Changing a nanobody against YokI, one residue at a time

The target was the SPBc2 prophage-derived UPF0720 protein YokI, from bacteria.

Target sequence: MKSKDGGKGKTTEPYDVVPYRPSNSPLENHHGVMDVWAKHNVPDYVSRGANTPTIALTQEQHNATKAVYRQWLFDKTGKKVGGKVDWKSVSPKEIQELTEKMFDVANVPRLARQEYYRAFNQYNFRE

Starting nanobody, numbered sequentially along the chain: DVQLQASGGGSVQAGGSLRLSCVASQNIDNFFQTGWYRQVPGSQRERVALIFFGIIEYAGSVEGRFTISRDNAKNSIYLQMNNLKPEDSAVYYCRAQGPSVYWGQGTQVTVSS

The predicted pose of the binder on its target:
């Protein structure tokens, strides 16, 4: 018998700000558009690396954020599918607005949003 | 070709206050990070305070004494420095980052005992 007396360690909960990997819960680690934007706009950014910050969402919440992205893509490119974004032309204000809309549909609390942006800043500017 | 103009440095006695200003030549909404760094000769520049997507971070040595702010209408970033100490003496640089990084020319702060 292999007893685990690891105590009351917390599992990942919705809205936790966590590194992309390892994934150790059924929740989905949402990168959002900040990751792809930073890939094109922040020198030396390592997109989708294990330590990139994410926010944990249910599958339903994550799907809702994707619907927001698809609508924004259509508004920006005029195409429902296959639109190409020139990410270098997307301003920090514009990407923050899109990121906030995605958080809105997932009901992400203000504190969690602040922690996500802090983690994102620390990831980009500690190295 | 973004230009940052820093000003407001000077000499004060310990316990005094100064306010630094940095004016950008273009809309500061174009930058995802703005802030202040400082450098003592012979050392690397160190982060003092920054604003990143509305989140403010301070170096531990200045927290509670310094306040960073932005005025987007004036394309300006400010650093209010209160209760200054001799170890705060340095050249202070504003920094703005979007796709590229831009630095101001620096402004000297000297705090005497």
């Amino acid at each position: 018998m292999k007893s685990k007396d690891g105590g009351k360690g917390k599992t990942t909960e919705p809205y936790d700000v966590v590194p992309y990997r390892p994934s150790n819960s059924p929740l989905e680690n949402h990168h959002g558009v900040m990751d792809v934007w930073a890939k094109h706009n922040v020198p030396d950014y390592v997109s989708r690396g294990a330590n990139t910050p994410t926010i944990a969402l249910t599958q339903e919440q994550h799907n809702a954020t994707k619907a927001v992205y698809r609508q924004w893509l259509f508004d920006k490119t005029g195409k429902k599918v296959g639109g190409k974004v020139d990410w270098k032309s997307v301003s920090p204000k514009e990407i923050q607005e899109l990121t906030e809309k995605m958080f809105d549909v997932a009901n992400v609390p203000r504190l969690a949003r602040q922690e996500y942006y802090r983690a994102f800043n620390q990831y980009n500017f500690r190295e | 070709d973004v230009q940052l103009q820093a000003s407001g440095g000077g000499s004060v006695q310990a316990g005094g206050s100064l306010r630094l200003s940095c004016v950008a030549s273009q809309n500061i909404d174009n930058f995802f990070q703005t802030g202040w760094y400082r450098q003592v000769p012979g050392s690397q520049r160190e982060r003092v305070a920054l604003i990143f997507f509305g989140i403010i971070e301070y170096a531990g040595s200045v927290e509670g004494r310094f306040t960073i702010s932005r005025d987007n209408a004036k394309n300006s970033i400010y650093l209010q420095m209160n209760n200054l100490k001799p170890e705060d003496s340095a050249v202070y640089y504003c920094r703005a980052q979007g796709p590229s990084v831009y630095w101001g020319q620096g402004t000297q702060v000297t705090v005497s005992s």

All structures and binding outcomes here are computed predictions, untested by experiment.

The first variant, E57A, changed a glutamate in the nanobody's CDR2 loop that only grazed the target's Arg118 and Asn121. Per the model, it probably lowered affinity, so the starting design remained the reference, the best design so far. No reliable pose emerged for the variant, but a negative charge near Arg118 may have mattered more than the light contact suggested.

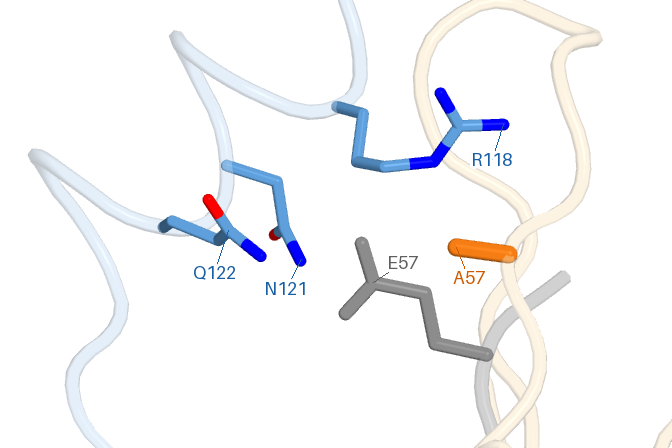
E57A near the target's Arg118, Asn121 and Gln122, with the old side chain gray, the new one orange and target residues blue. Each close-up shows one of several predicted models, with close polar atoms joined by dashes; a bond that most other predictions lack is treated as absent in the text.

D29I replaced a CDR1 aspartate that rested against the target's Lys93. Benchmarked against the reference, it ranked lower for predicted binding. Its placement was uncertain, though a hydrocarbon side chain plausibly suited the positive lysine less well than an acid did.

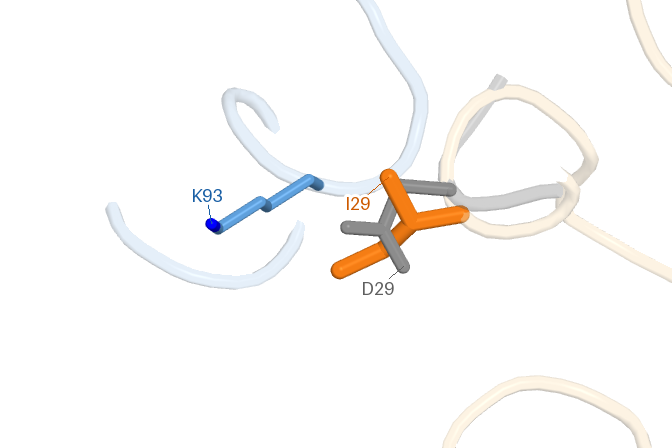
D29I, laid onto the earlier design's pose, beside the target's Lys93.

E57H put histidine in place of the glutamate at the edge of the target's Arg118 and Asn121. With this change, computed binding came out weaker than for the reference. The model again found no convincing pose; polarity without a negative charge was apparently not enough.

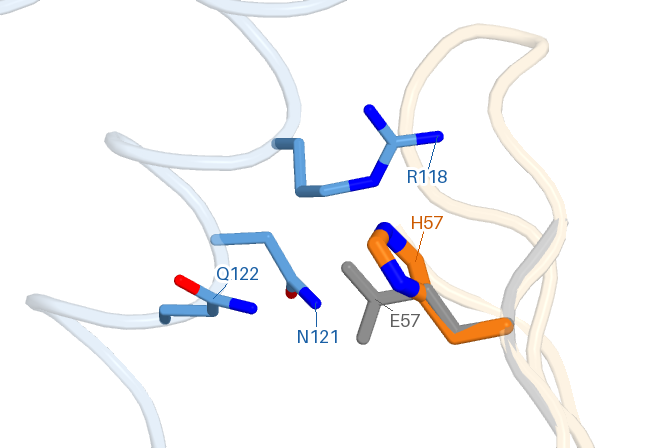
E57H, laid onto the earlier design's pose, near the target's Arg118, Asn121 and Gln122.

Q97E altered a CDR3 glutamine that lay against the target's Phe125. It was expected to weaken the complex. The new contacts could not be established, but glutamate is nearly the same shape as glutamine, so charge beside a nonpolar ring was the likely problem.

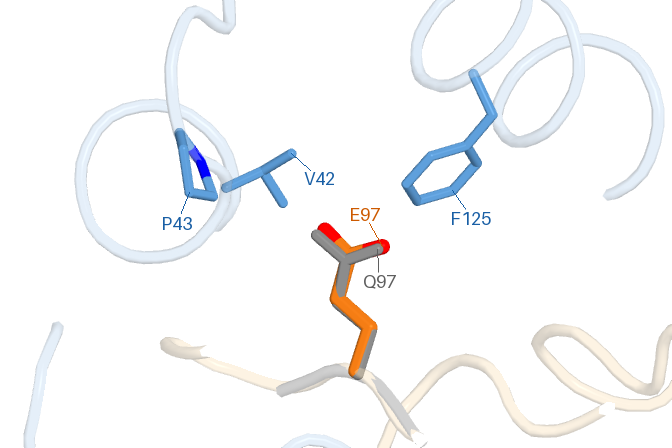
Q97E, laid onto the earlier design's pose, near the target's Val42, Pro43 and Phe125.

E57W placed a large aromatic ring where glutamate had brushed the target's Arg118 and Asn121. This variant was a weaker binder than the reference in the prediction, and it too lacked a dependable pose. Small, polar and bulky replacements had now fared alike, pointing to the charge they all removed.

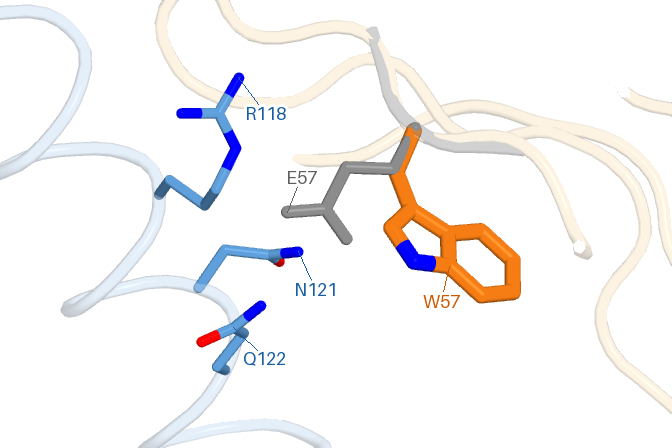
E57W, laid onto the earlier design's pose, near the target's Arg118, Asn121 and Gln122.

P99R exchanged a CDR3 proline that hardly reached the target's Asn41 and Pro43. In the model it looked like an improvement, and it became the reference. Arginine lay against the target's Asn41 and Lys88, hydrogen bonding to Asn41 and to the Lys88 backbone. Its length and hydrogen-bond donors probably let it reach partners that proline could not. Elsewhere, the nanobody's Arg47 met the target's Glu127, and its Phe53 traded the target's Met34 for Phe120.

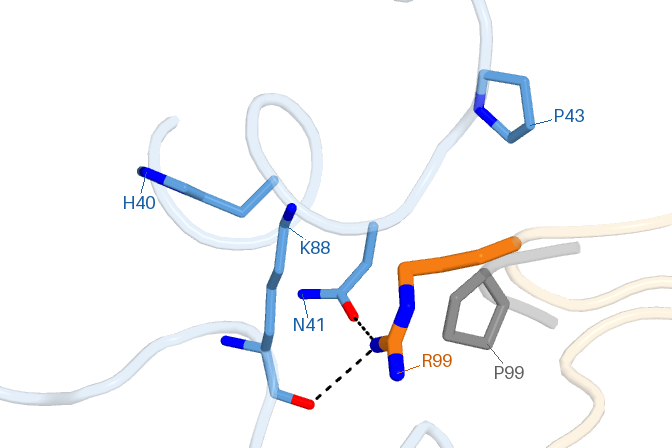
P99R among the target's His40, Asn41, Pro43 and Lys88.

I55L rearranged a CDR2 side chain that sat on the target's Gln114, Tyr117 and Arg118. According to the model, it probably boosted affinity, and it was carried forward. Leucine touched the same three residues, while the nanobody's Asp29 lost a salt bridge to Lys93 and its Phe53 left Phe120. These contacts did not explain the gain, although leucine's branching may have fitted the helix surface better.

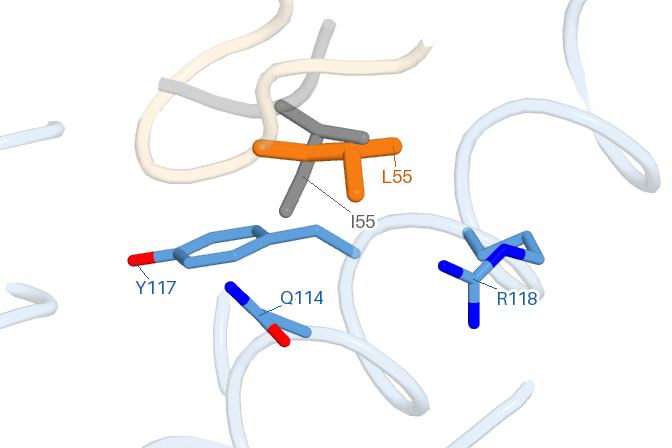
I55L against the target's Gln114, Tyr117 and Arg118.

G54T added a side chain to a CDR2 glycine that made only glancing contact with the target's Gln96 and Tyr117. It ranked above the reference for predicted binding and joined P99R and I55L. Threonine nestled against the target's Gln96 and Glu100 and hydrogen bonded to Glu100. It seemed to fill unused space while giving the acid a polar partner.

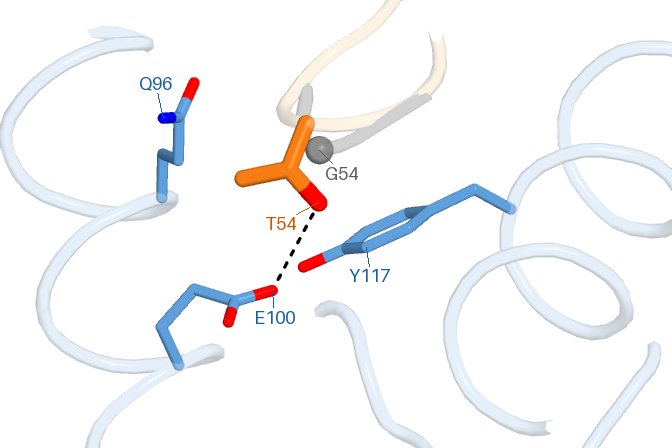
G54T beside the target's Gln96, Glu100 and Tyr117.

T54D swapped that threonine, with its Gln96 packing and Glu100 hydrogen bond, for an acid. Modelled binding came out weaker than for the reference. Aspartate hydrogen bonded to the target's Gln96 and touched Glu100 and Tyr117, but it no longer packed against Gln96. Bringing a negative charge close to Glu100 probably added to the cost.

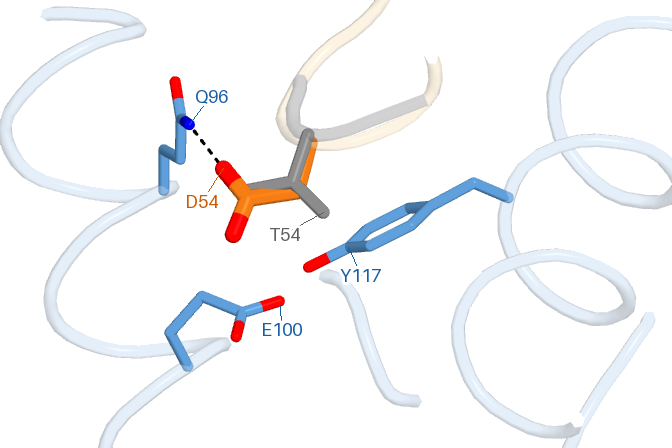
T54D beside the target's Gln96, Glu100 and Tyr117.

F53T shrank a CDR2 phenylalanine that contacted the target's Val33, Trp37, Ile95, Gln96 and Tyr117. The change was expected to loosen the complex. Threonine kept only Gln96 and Tyr117, and the nanobody's neighboring Thr54 lost its packing against Gln96. The nanobody's Asp29 regained its Lys93 salt bridge and its Phe32 gained a backbone hydrogen bond with Gln96, but these apparently could not make up for vacating a hydrophobic patch.

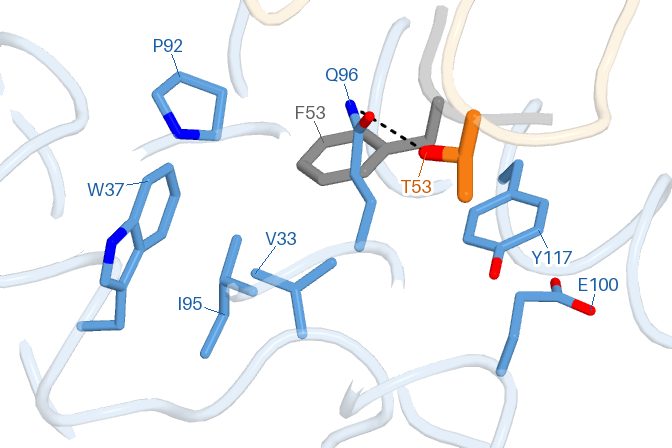
F53T among the target's Val33, Trp37, Pro92, Ile95, Gln96, Glu100 and Tyr117.

E57D shortened the glutamate, which in the current reference leaned on the target's Arg118 and formed a salt bridge with it. This variant was predicted to be about as effective a binder, and the reference stood. Aspartate gave up the packing but kept the salt bridge, and the nanobody's Phe32 picked up the target's Val42. Together with the earlier changes here, this suggested that charge mattered more than length.

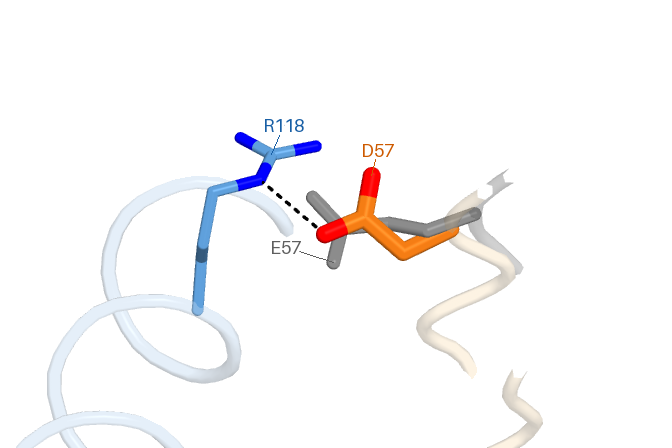
E57D beside the target's Arg118.

R95Q neutralized an arginine at the base of CDR3 that had no lasting contact with the target. It looked like a wash in the model and was not kept. Glutamine made no lasting contact either, which likely explained the tie. The nanobody's Asp29 bridged to Lys93 and its Phe32 touched Val42, without evident benefit.

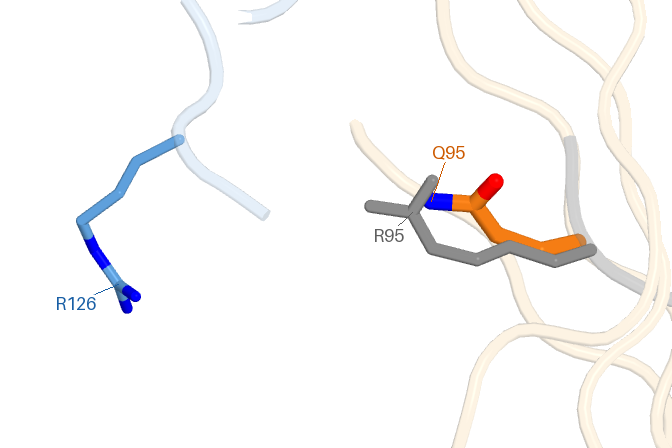
R95Q near the target's Arg126.

T54N substituted an amide for the threonine that lay against the target's Gln96 and bonded to Glu100. Per the model, it probably reduced affinity, so threonine stayed. Asparagine hydrogen bonded to both residues and touched Glu100 and Tyr117, while the nanobody's Phe53 reached Pro92. Like aspartate, however, it lost the packing against Gln96, which may have been worth more than an extra hydrogen bond.

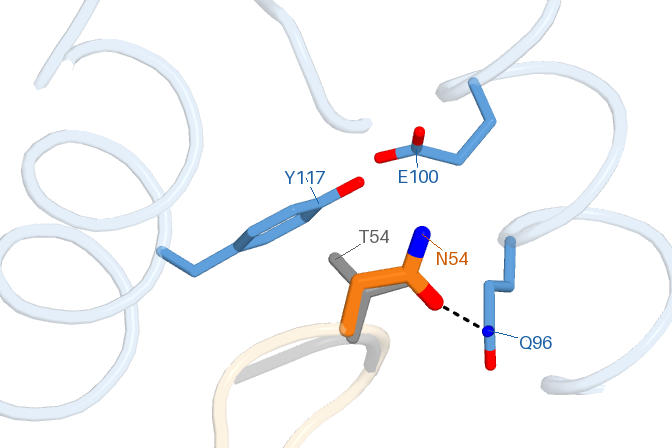
T54N beside the target's Gln96, Glu100 and Tyr117.

F31V trimmed a CDR1 phenylalanine that skimmed the target's Pro92. It ranked level with the reference for predicted binding and was left behind. Valine skimmed Pro92 just as lightly, so the ring probably contributed little. Nearby, the nanobody's Phe32 gained Asn41 and Val42, while its Asp29 lost its packing and backbone hydrogen bond with Lys93.

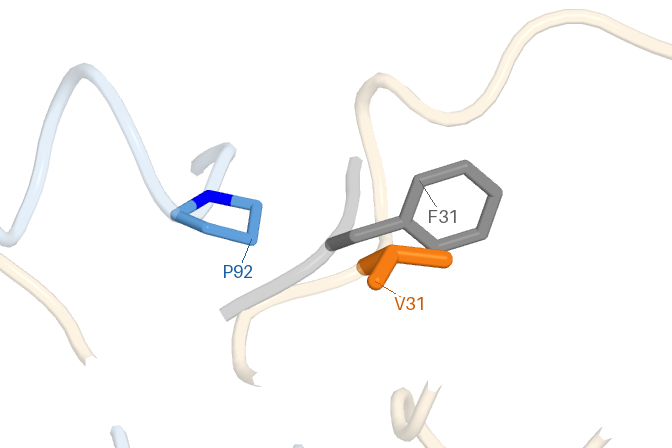
F31V near the target's Pro92.

T54S removed the methyl group from the threonine that contacted the target's Gln96 and Glu100. Computed binding came out weaker than for the reference. Serine kept the hydrogen bond to Glu100 but packed against neither residue. Of everything tried here, only threonine packed against Gln96, suggesting that its methyl group was needed alongside the hydroxyl.

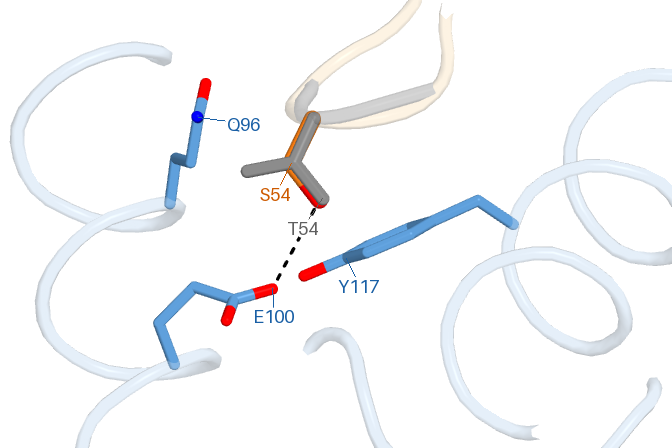
T54S beside the target's Gln96, Glu100 and Tyr117.

Q33M replaced a CDR1 glutamine that hydrogen bonded to the target's Asn121. It was expected to strengthen the complex and became the new reference. Methionine gave up that bond and settled against the target's Phe125. A flexible, nonpolar side chain on an aromatic ring seemed to be worth more than the polar contact.

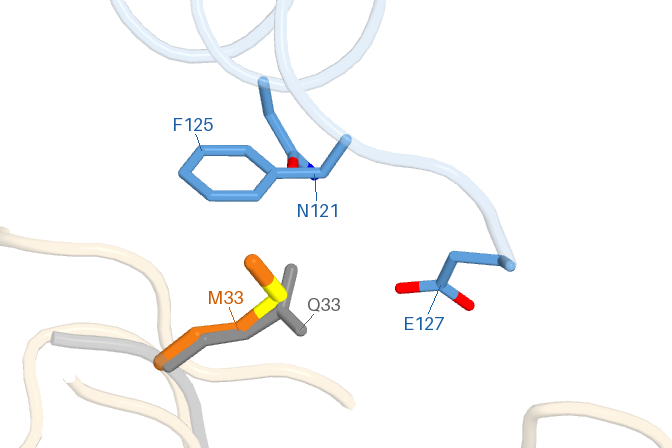
Q33M among the target's Asn121, Phe125 and Glu127.

The best design overall carried Q33M/G54T/I55L/P99R. It ranked far above the starting nanobody for predicted binding, and its interface was modelled with confidence.

Final sequence: DVQLQASGGGSVQAGGSLRLSCVASQNIDNFFMTGWYRQVPGSQRERVALIFFTLIEYAGSVEGRFTISRDNAKNSIYLQMNNLKPEDSAVYYCRAQGRSVYWGQGTQVTVSS

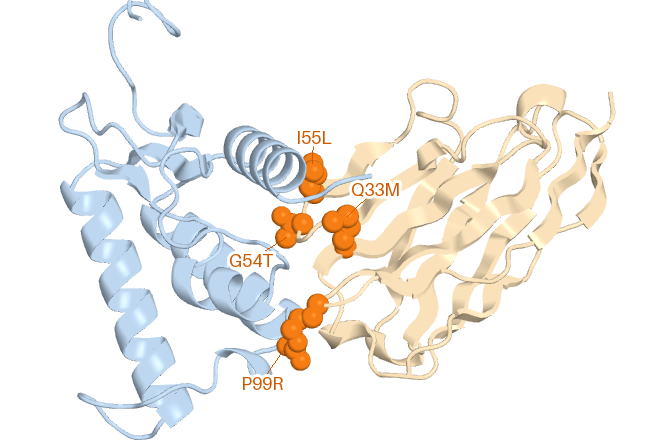
The whole final complex, with the target pale blue, the nanobody pale orange and the side chains that differ from the start as orange spheres.

For this target, the predictions favor a nonpolar core with well-matched polar contacts around it. The nanobody's position 53 favors a large hydrophobic side chain against the target's Val33, Trp37, Ile95 and Tyr117. Methionine at 33 suits the target's Phe125, and leucine at 55 suits Gln114, Tyr117 and Arg118. The nanobody's Phe32 and Phe52 also contacted the target's aromatic residues, and its framework Tyr37 and Arg47 engaged Glu127, but none of these four was varied.

Around that core, the predictions favor threonine at 54 for the target's Gln96 and Glu100, either acid at 57 for Arg118, and arginine at 99 for Asn41 and the Lys88 backbone. Positions 31 and 95 each tolerated the one replacement tried. The models argue against removing the charge at 57, shrinking Phe53, or replacing Thr54 with a residue that offers hydrogen bonds without its fit against Gln96. They also disfavor isoleucine in place of Asp29 near the target's Lys93, and an acid at 97 beside its Phe125.